Engineer: The target is UPF0346 protein CD29_09455 from Bacillales, possibly a single domain of it.

Target sequence: MRKSFYHFVLTYRGGDWSDQKSRFAESAFDDHGFPKTSTSFEEISSYIETKADDMLSTSAFDELWDIYRLKYEN

Starting nanobody, numbered sequentially along the chain: QVQLVESGGGLVQAGGSLRLSCAASGSISNMDTVGWYRQAPGKQREVVATSNDDGYINYADSVKGRFTISRDNDKNTVDLQMNNLKPEDTADYYCRAVEIDDDGDYIEYWGQGTQVTVSS

Computed backbone of the complex, before any changes:
Amino acid sequence: MRKSFYHFVLTYRGGDWSDQKSRFAESAFDDHGFPKTSTSFEEISSYIETKADDMLSTSAFDELWDIYRLKYEN
Amino acid sequence: QVQLVESGGGLVQAGGSLRLSCAASGSISNMDTVGWYRQAPGKQREVVATSNDDGYINYADSVKGRFTISRDNDKNTVDLQMNNLKPEDTADYYCRAVEIDDDGDYIEYWGQGTQVTVSS
């Protein structure tokens, strides 16, 4: 079964604060409203745009989504 | 039920090398993320190196090119090879493992630590 994007993102928690993917992961974990079961780019990207949280940056999201997509493309 | 046990710490002269090892015992389903952290006296714990299940490895800037994290899923071990050690690397080193279950519950395990002292 394909893991949700949230589950994938949680594996980036605990990294160095200079790493934007780690900062994104920490913010997603602290965000009770983050879509935890979604695998949809459109749903998650829309949520992040609406949330407007500096730590849930579009740049970090794009990096994480590219890795997630390549992992689960098959 | 899971215990992490670090080993390999000790006293070493600047420029030397040490290899830390962390063995996981008990029943752990997945090690979704593993890592090494360190804490010097009077300072906050800081990340040294992490490795997730996608093969993404993150190093603190201060250790890049000198330290290498590796994992062996058959032995349930996580190692940290530390080369060209400096006095500022002196700290207690802690192993961390993370299990994320199907419900997304985040379960953290920590070792008791191993001391590394680098003399000038």

Analyst: All structures and binding effects here are computational predictions, not experimental measurements.

Engineer: Is Y56L, in the binder's CDR2, a gain-of-affinity change?

Analyst: No, it is predicted to reduce affinity. The parent's Y56 lies against the target's Y12 and K21 and hydrogen-bonds to D19 and K21. Leucine has neither the flat ring nor a polar group, which may be the problem, but the candidate can't be placed reliably on the target, so its contacts are unknown.

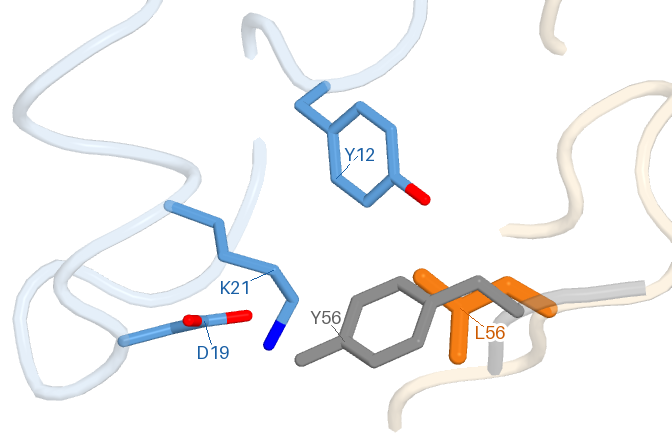
Y56L beside the target's Y12, D19 and K21, with the old side chain in gray, the new one in orange and target residues in blue. The close-ups each come from a single predicted structure, whose polar contacts are dashed; the text goes by what most predictions agree on, which may be fewer bonds.

Engineer: Might N52Y, also in CDR2, be expected to bind more poorly?

Analyst: Yes, poorer binding is expected. N52 sits against the target's T11 and hydrogen-bonds to it. Tyrosine trades that for packing on Y12. Some contacts appear elsewhere, but the binder's D54 loses its salt bridge to the target's K71, and framework V47 leaves G15. I infer that the larger side chain disturbs the surrounding fit.

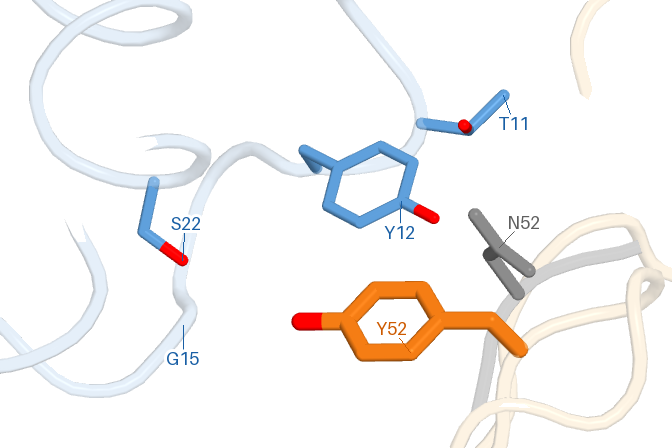
N52Y with the target's T11, Y12, G15 and S22.

Engineer: What's the binding verdict on Y56V?

Analyst: Unfavorable: weaker predicted binding, and again no trustworthy model of the complex. Valine is short and nonpolar, so it probably can't span the target's Y12 and K21 as tyrosine does, and its side chain offers D19 no hydrogen bond.

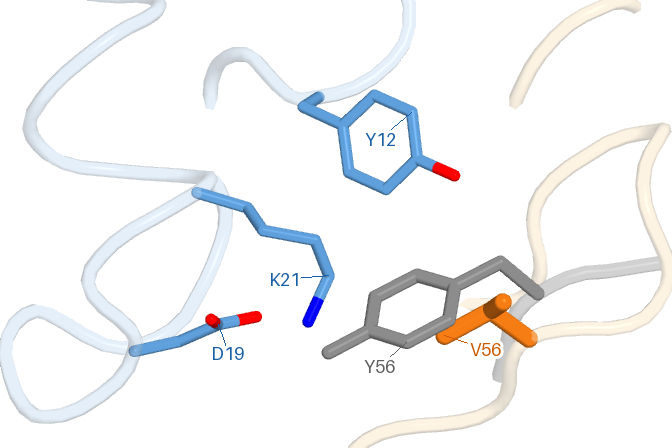
Y56V with the target's Y12, D19 and K21.

Engineer: Is the effect of N58D, in CDR2, positive, negative or null?

Analyst: About null in the predictions, so the parent stays. N58 hydrogen-bonds to the target's D19, whereas aspartate puts one negative charge near another. The binder's N52 also loses its bond to T11, and D54 its salt bridge, while R96 gains a bond to the target's R13 backbone. The contacts don't explain why this costs so little.

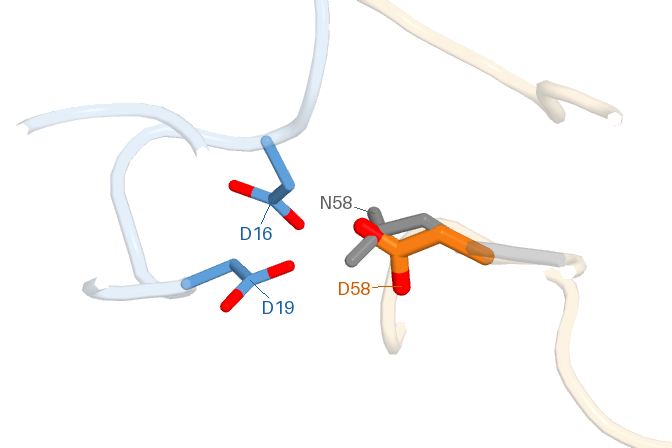
N58D with the target's D16 and D19.

Engineer: Does Y106W, in CDR3, make the association less stable?

Analyst: Yes, the modelled association is less stable. Y106 rests on the target's L10, R13 and F29. Tryptophan keeps L10 and R13 but loses F29, which suggests that the broader ring fits this patch less well.

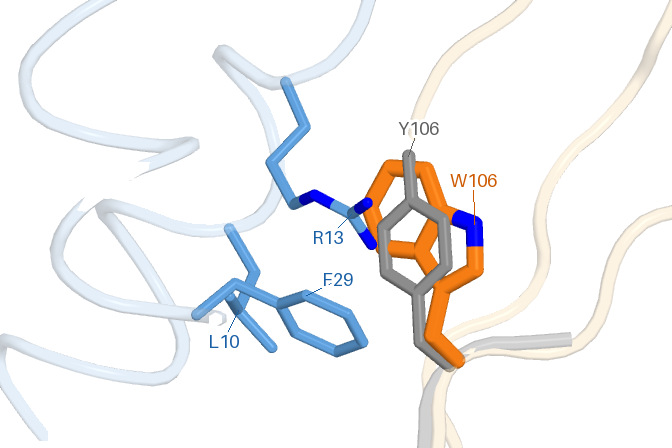
Y106W with the target's L10, R13 and F29.

Engineer: Does D32Y, in CDR1, gain affinity?

Analyst: No, predicted affinity falls sharply. D32 forms a salt bridge with the target's K3, and tyrosine replaces that small acid with a bulky neutral ring. No dependable binding arrangement emerges, so I can't separate the lost charge from the added size.

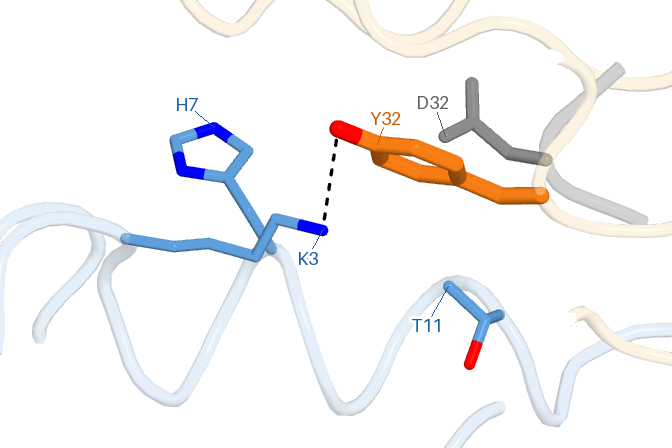
D32Y with the target's K3, H7 and T11.

Engineer: Would you expect Y56K to bind more poorly?

Analyst: Yes, much poorer binding is expected, and the candidate's position on the target is uncertain. Lysine could in principle pair with the target's D19, but it would also bring positive charge near K21 and remove the ring from Y12. As with leucine and valine, the missing aromatic surface is a likely cause.

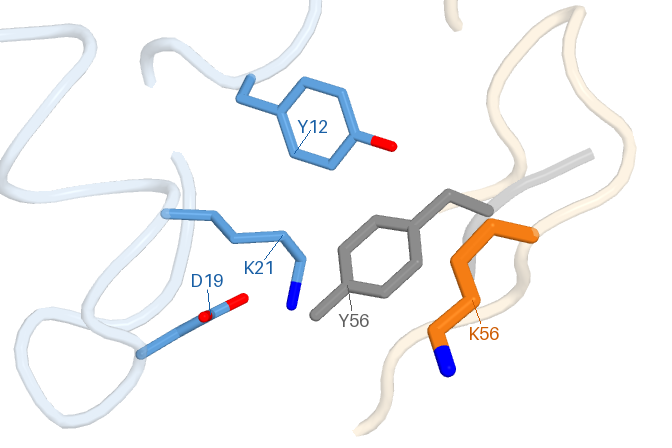
Y56K with the target's Y12, D19 and K21.

Engineer: What's the verdict on G104N, in CDR3?

Analyst: Favorable: stronger predicted binding, and this candidate becomes the parent. Glycine only grazes the target's L10. Asparagine reaches Y6 and H7 and hydrogen-bonds to the backbone of K36, so the gain plausibly comes from putting a polar side chain into unused space. The target's K3 also switches salt-bridge partners, from the binder's D32 to D102.

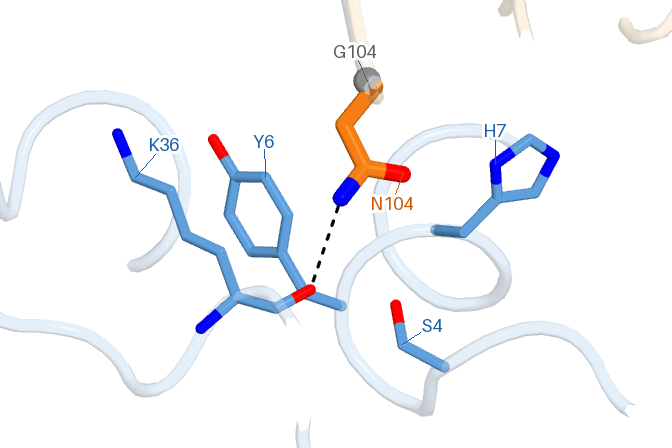
G104N with the target's S4, Y6, H7 and K36.

Engineer: Is V98Q, in CDR3, positive, negative or null for affinity?

Analyst: Negative, as computed. V98 has no persistent contact with the target, and glutamine adds a hydrogen bond to its L10 backbone. But along the binder's loop, D102 loses K3, N104 loses H7 and Y106 loses L10. Valine may help hold CDR3 in a shape that is worth more than the new bond.

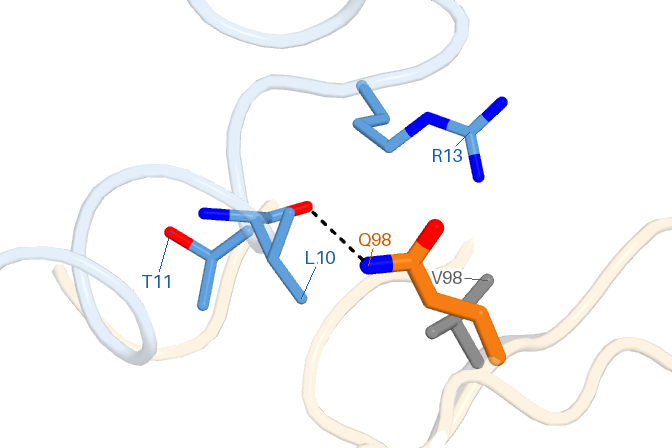
V98Q with the target's L10, T11 and R13.

Engineer: Does N52K destabilize the association?

Analyst: Yes, the predicted association is far less stable. Lysine still hydrogen-bonds to the target's T11, but its packing shifts from T11 to Y12. Despite some gains elsewhere, including D32's return to K3, the binder's D54 loses K71 and N58 loses its bond to D19. As with tyrosine, a longer side chain seems to unsettle CDR2.

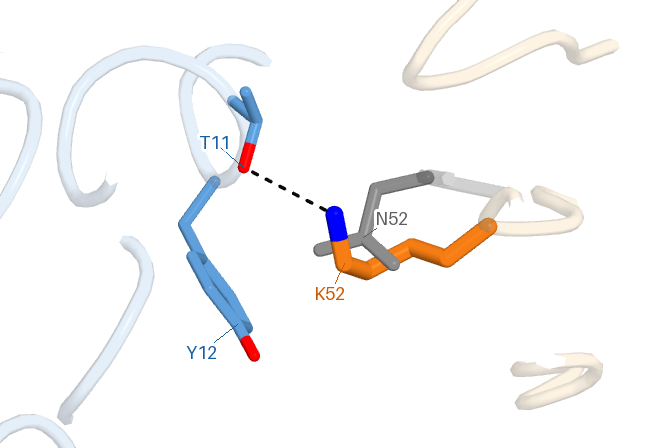
N52K with the target's T11 and Y12.

Engineer: Is D101T, in CDR3, a gain-of-affinity change?

Analyst: Yes, predicted affinity improves, and T101 joins N104 in the parent. Both aspartate and threonine hydrogen-bond to the target's H7 through their own backbone, so the contacts don't account for the gain. Removing a charge from an acidic loop, or influencing its shape with a branched side chain, might help.

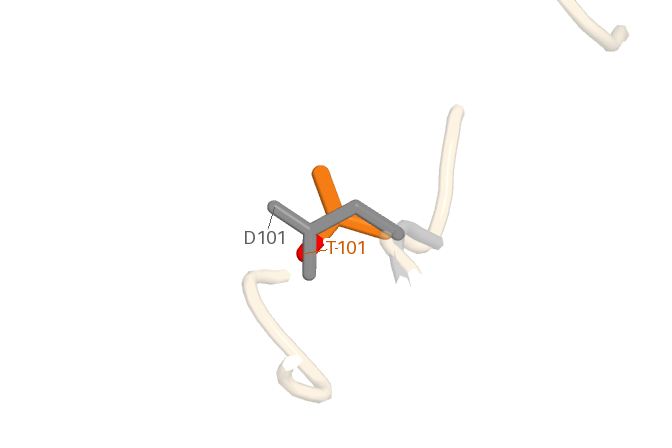
D101T, with no target residue near enough to be drawn.

Engineer: Might T33N, in CDR1, be expected to weaken binding?

Analyst: No, it should bind better by the predictions, and it is carried forward. Asparagine keeps threonine's hydrogen bond to the backbone of the target's T11. The differences lie elsewhere: the binder's D54 gains a bond to Y12, and N58 packs against G15 and bonds to S22, although Y106 loses F29. Perhaps the amide preserves the anchor while letting CDR2 settle more closely.

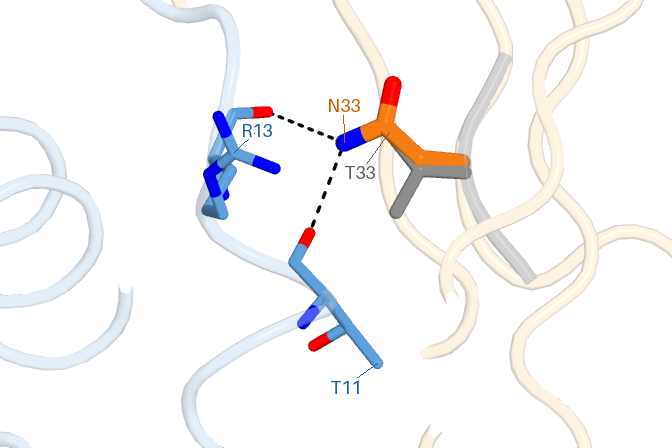
T33N with the target's T11 and R13.

Engineer: What's the binding verdict on Y59A, in CDR2?

Analyst: Indifferent: no real change is predicted, and the parent keeps tyrosine. Either residue only brushes the target's D16, so this ring appears to contribute little to the interface.

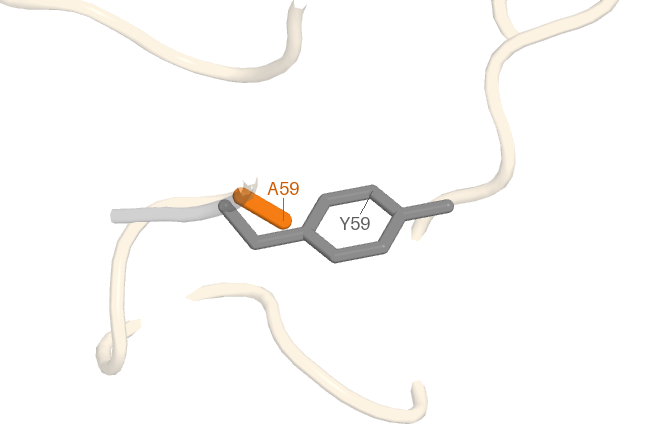
Y59A, with no target residue within drawing range.

Engineer: Is the effect of D32L positive, negative or null?

Analyst: Strongly negative in the predictions, with no reliable placement of the binder. In this parent, D32 has already given up the target's K3 and makes only slight contact with T11, so a lost salt bridge can't be the explanation. With tyrosine also faring badly, I suspect that CDR1 needs a small polar or acidic residue here, for reasons the contacts don't reveal.

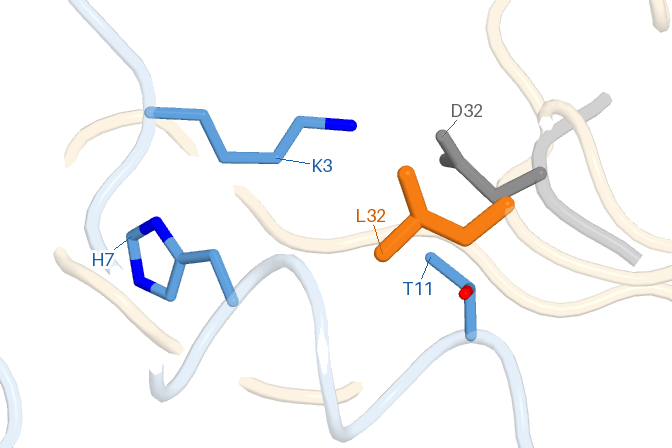
D32L with the target's K3, H7 and T11.

Engineer: Does N33A make the association less stable?

Analyst: Yes, it is computed to be less stable. Alanine touches the target's T11 but loses the hydrogen bond to its backbone that both threonine and asparagine make. The binder's D54 picks up F8 but loses its bond to Y12, and N58 loses G15 and its bond to D19. A polar anchor at 33 therefore seems to support CDR2 as well.

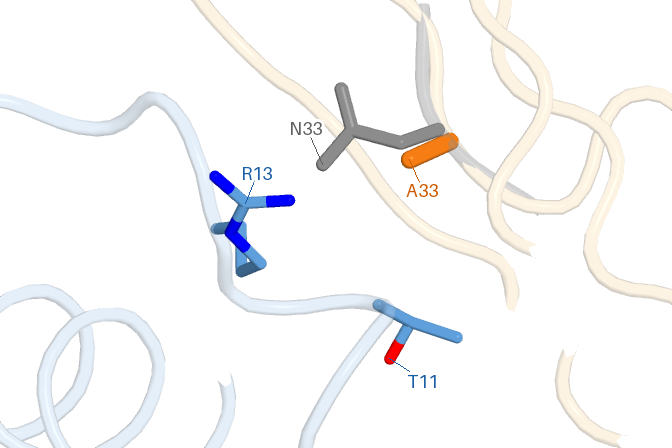
N33A with the target's T11 and R13.

Engineer: Does Y56W gain affinity?

Analyst: Yes, modelled affinity improves, and this is the new parent. Tryptophan keeps tyrosine's packing on the target's Y12, D19 and K21, still hydrogen-bonds to D19, and extends to G15 and S22. The binder's N52 gains Y12 and D54 gains F8 and I67, while D53 loses its salt bridge to K71 and N58 gives up G15 and S22. Taken with leucine, valine and lysine, this suggests that the site favors a broad aromatic ring that can donate a hydrogen bond.

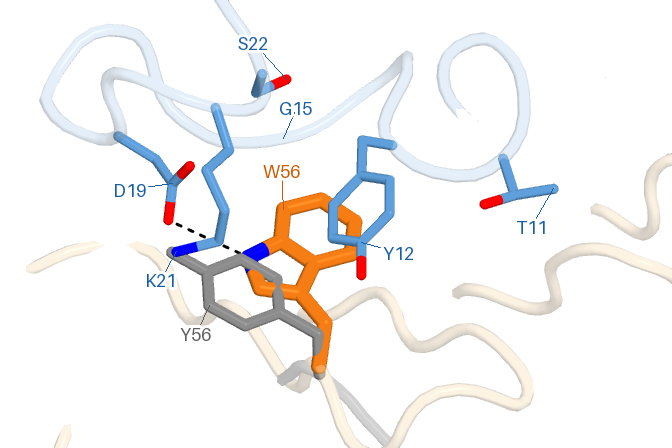
Y56W with the target's T11, Y12, G15, D19, K21 and S22.

Engineer: Might N52L be expected to bind more poorly?

Analyst: Yes, far poorer binding is expected. Leucine packs on the target's T11 and Y12 as asparagine does, but can't hydrogen-bond to T11. The binder's N33 gains a bond to the R13 backbone, yet D54 loses F8 and I67, and W56 loses G15. Since lysine keeps a bond to T11 and still does badly, the site probably needs compactness and polarity together.

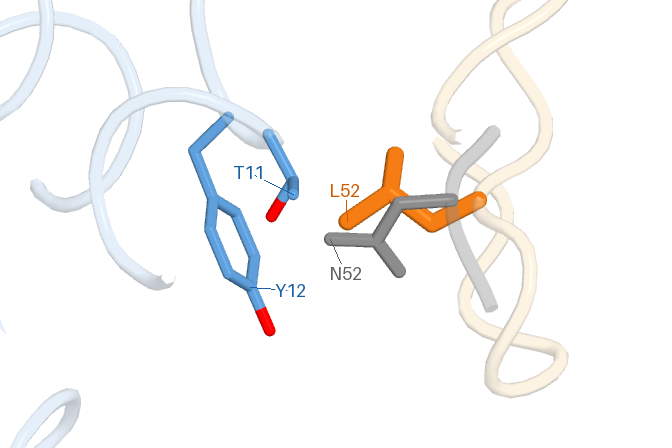
N52L with the target's T11 and Y12.

Engineer: What's the verdict on D54T, in CDR2?

Analyst: Indifferent: predicted binding is about the same, so D54 stays. Threonine keeps the hydrogen bond to the target's Y12 and the packing on I67, but gives up F8 and K71, including the salt bridge. The binder's W56 also loses G15. Possibly in compensation, D53 pairs with K71 again and N52 bonds to the T11 backbone.

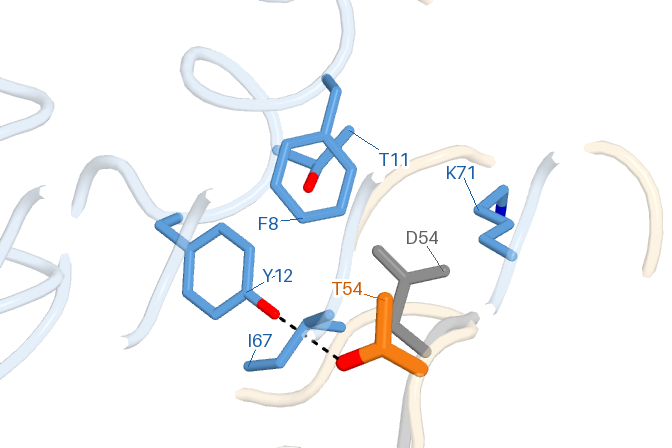
D54T with the target's F8, T11, Y12, I67 and K71.

Engineer: Which design comes out best overall?

Analyst: The one carrying T33N+Y56W+D101T+G104N. It is predicted to bind far better than the starting nanobody, and its interface is modelled with confidence.

Final sequence: QVQLVESGGGLVQAGGSLRLSCAASGSISNMDNVGWYRQAPGKQREVVATSNDDGWINYADSVKGRFTISRDNDKNTVDLQMNNLKPEDTADYYCRAVEITDDNDYIEYWGQGTQVTVSS

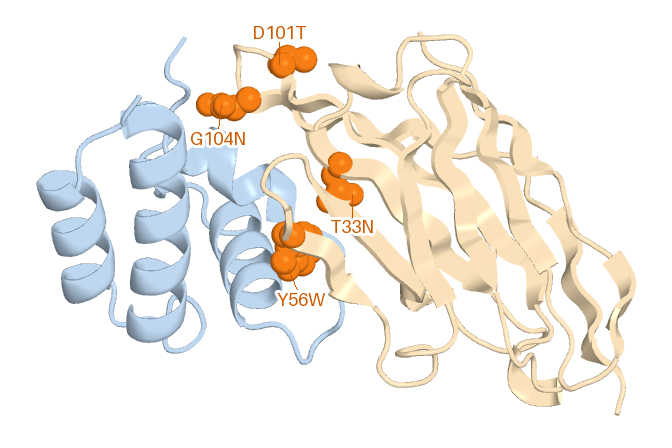
The whole final complex, with the target in pale blue, the binder in pale orange and the side chains that differ from the start as orange spheres.

Engineer: What does this target want from a binder?

Analyst: The predictions favor compact polar side chains around the target's T11, flanked by aromatic packing. On the binder, that means asparagine at 33 for T11's backbone and asparagine at 52 for T11 and Y12. Position 56 favors tryptophan, covering Y12, G15, D19, K21 and S22, while 106 favors tyrosine over tryptophan against L10, R13 and F29.

In CDR3, they favor threonine at 101 and asparagine at 104, which reaches the target's Y6 and K36 backbone, with D102 pairing with K3. The binder's I100 lies on H7, L10 and T11, and framework Y37 and V47 meet the loop from G14 to D16, though no change probes these binder residues. Positions 54, 58 and 59 tolerate the one change tried at each, without a gain.

The predictions argue against nonaromatic residues at 56, long or hydrophobic ones at 52, and losing the polar anchor at 33. They also favor keeping D32 and V98, which appear to matter even when they hardly contact the target.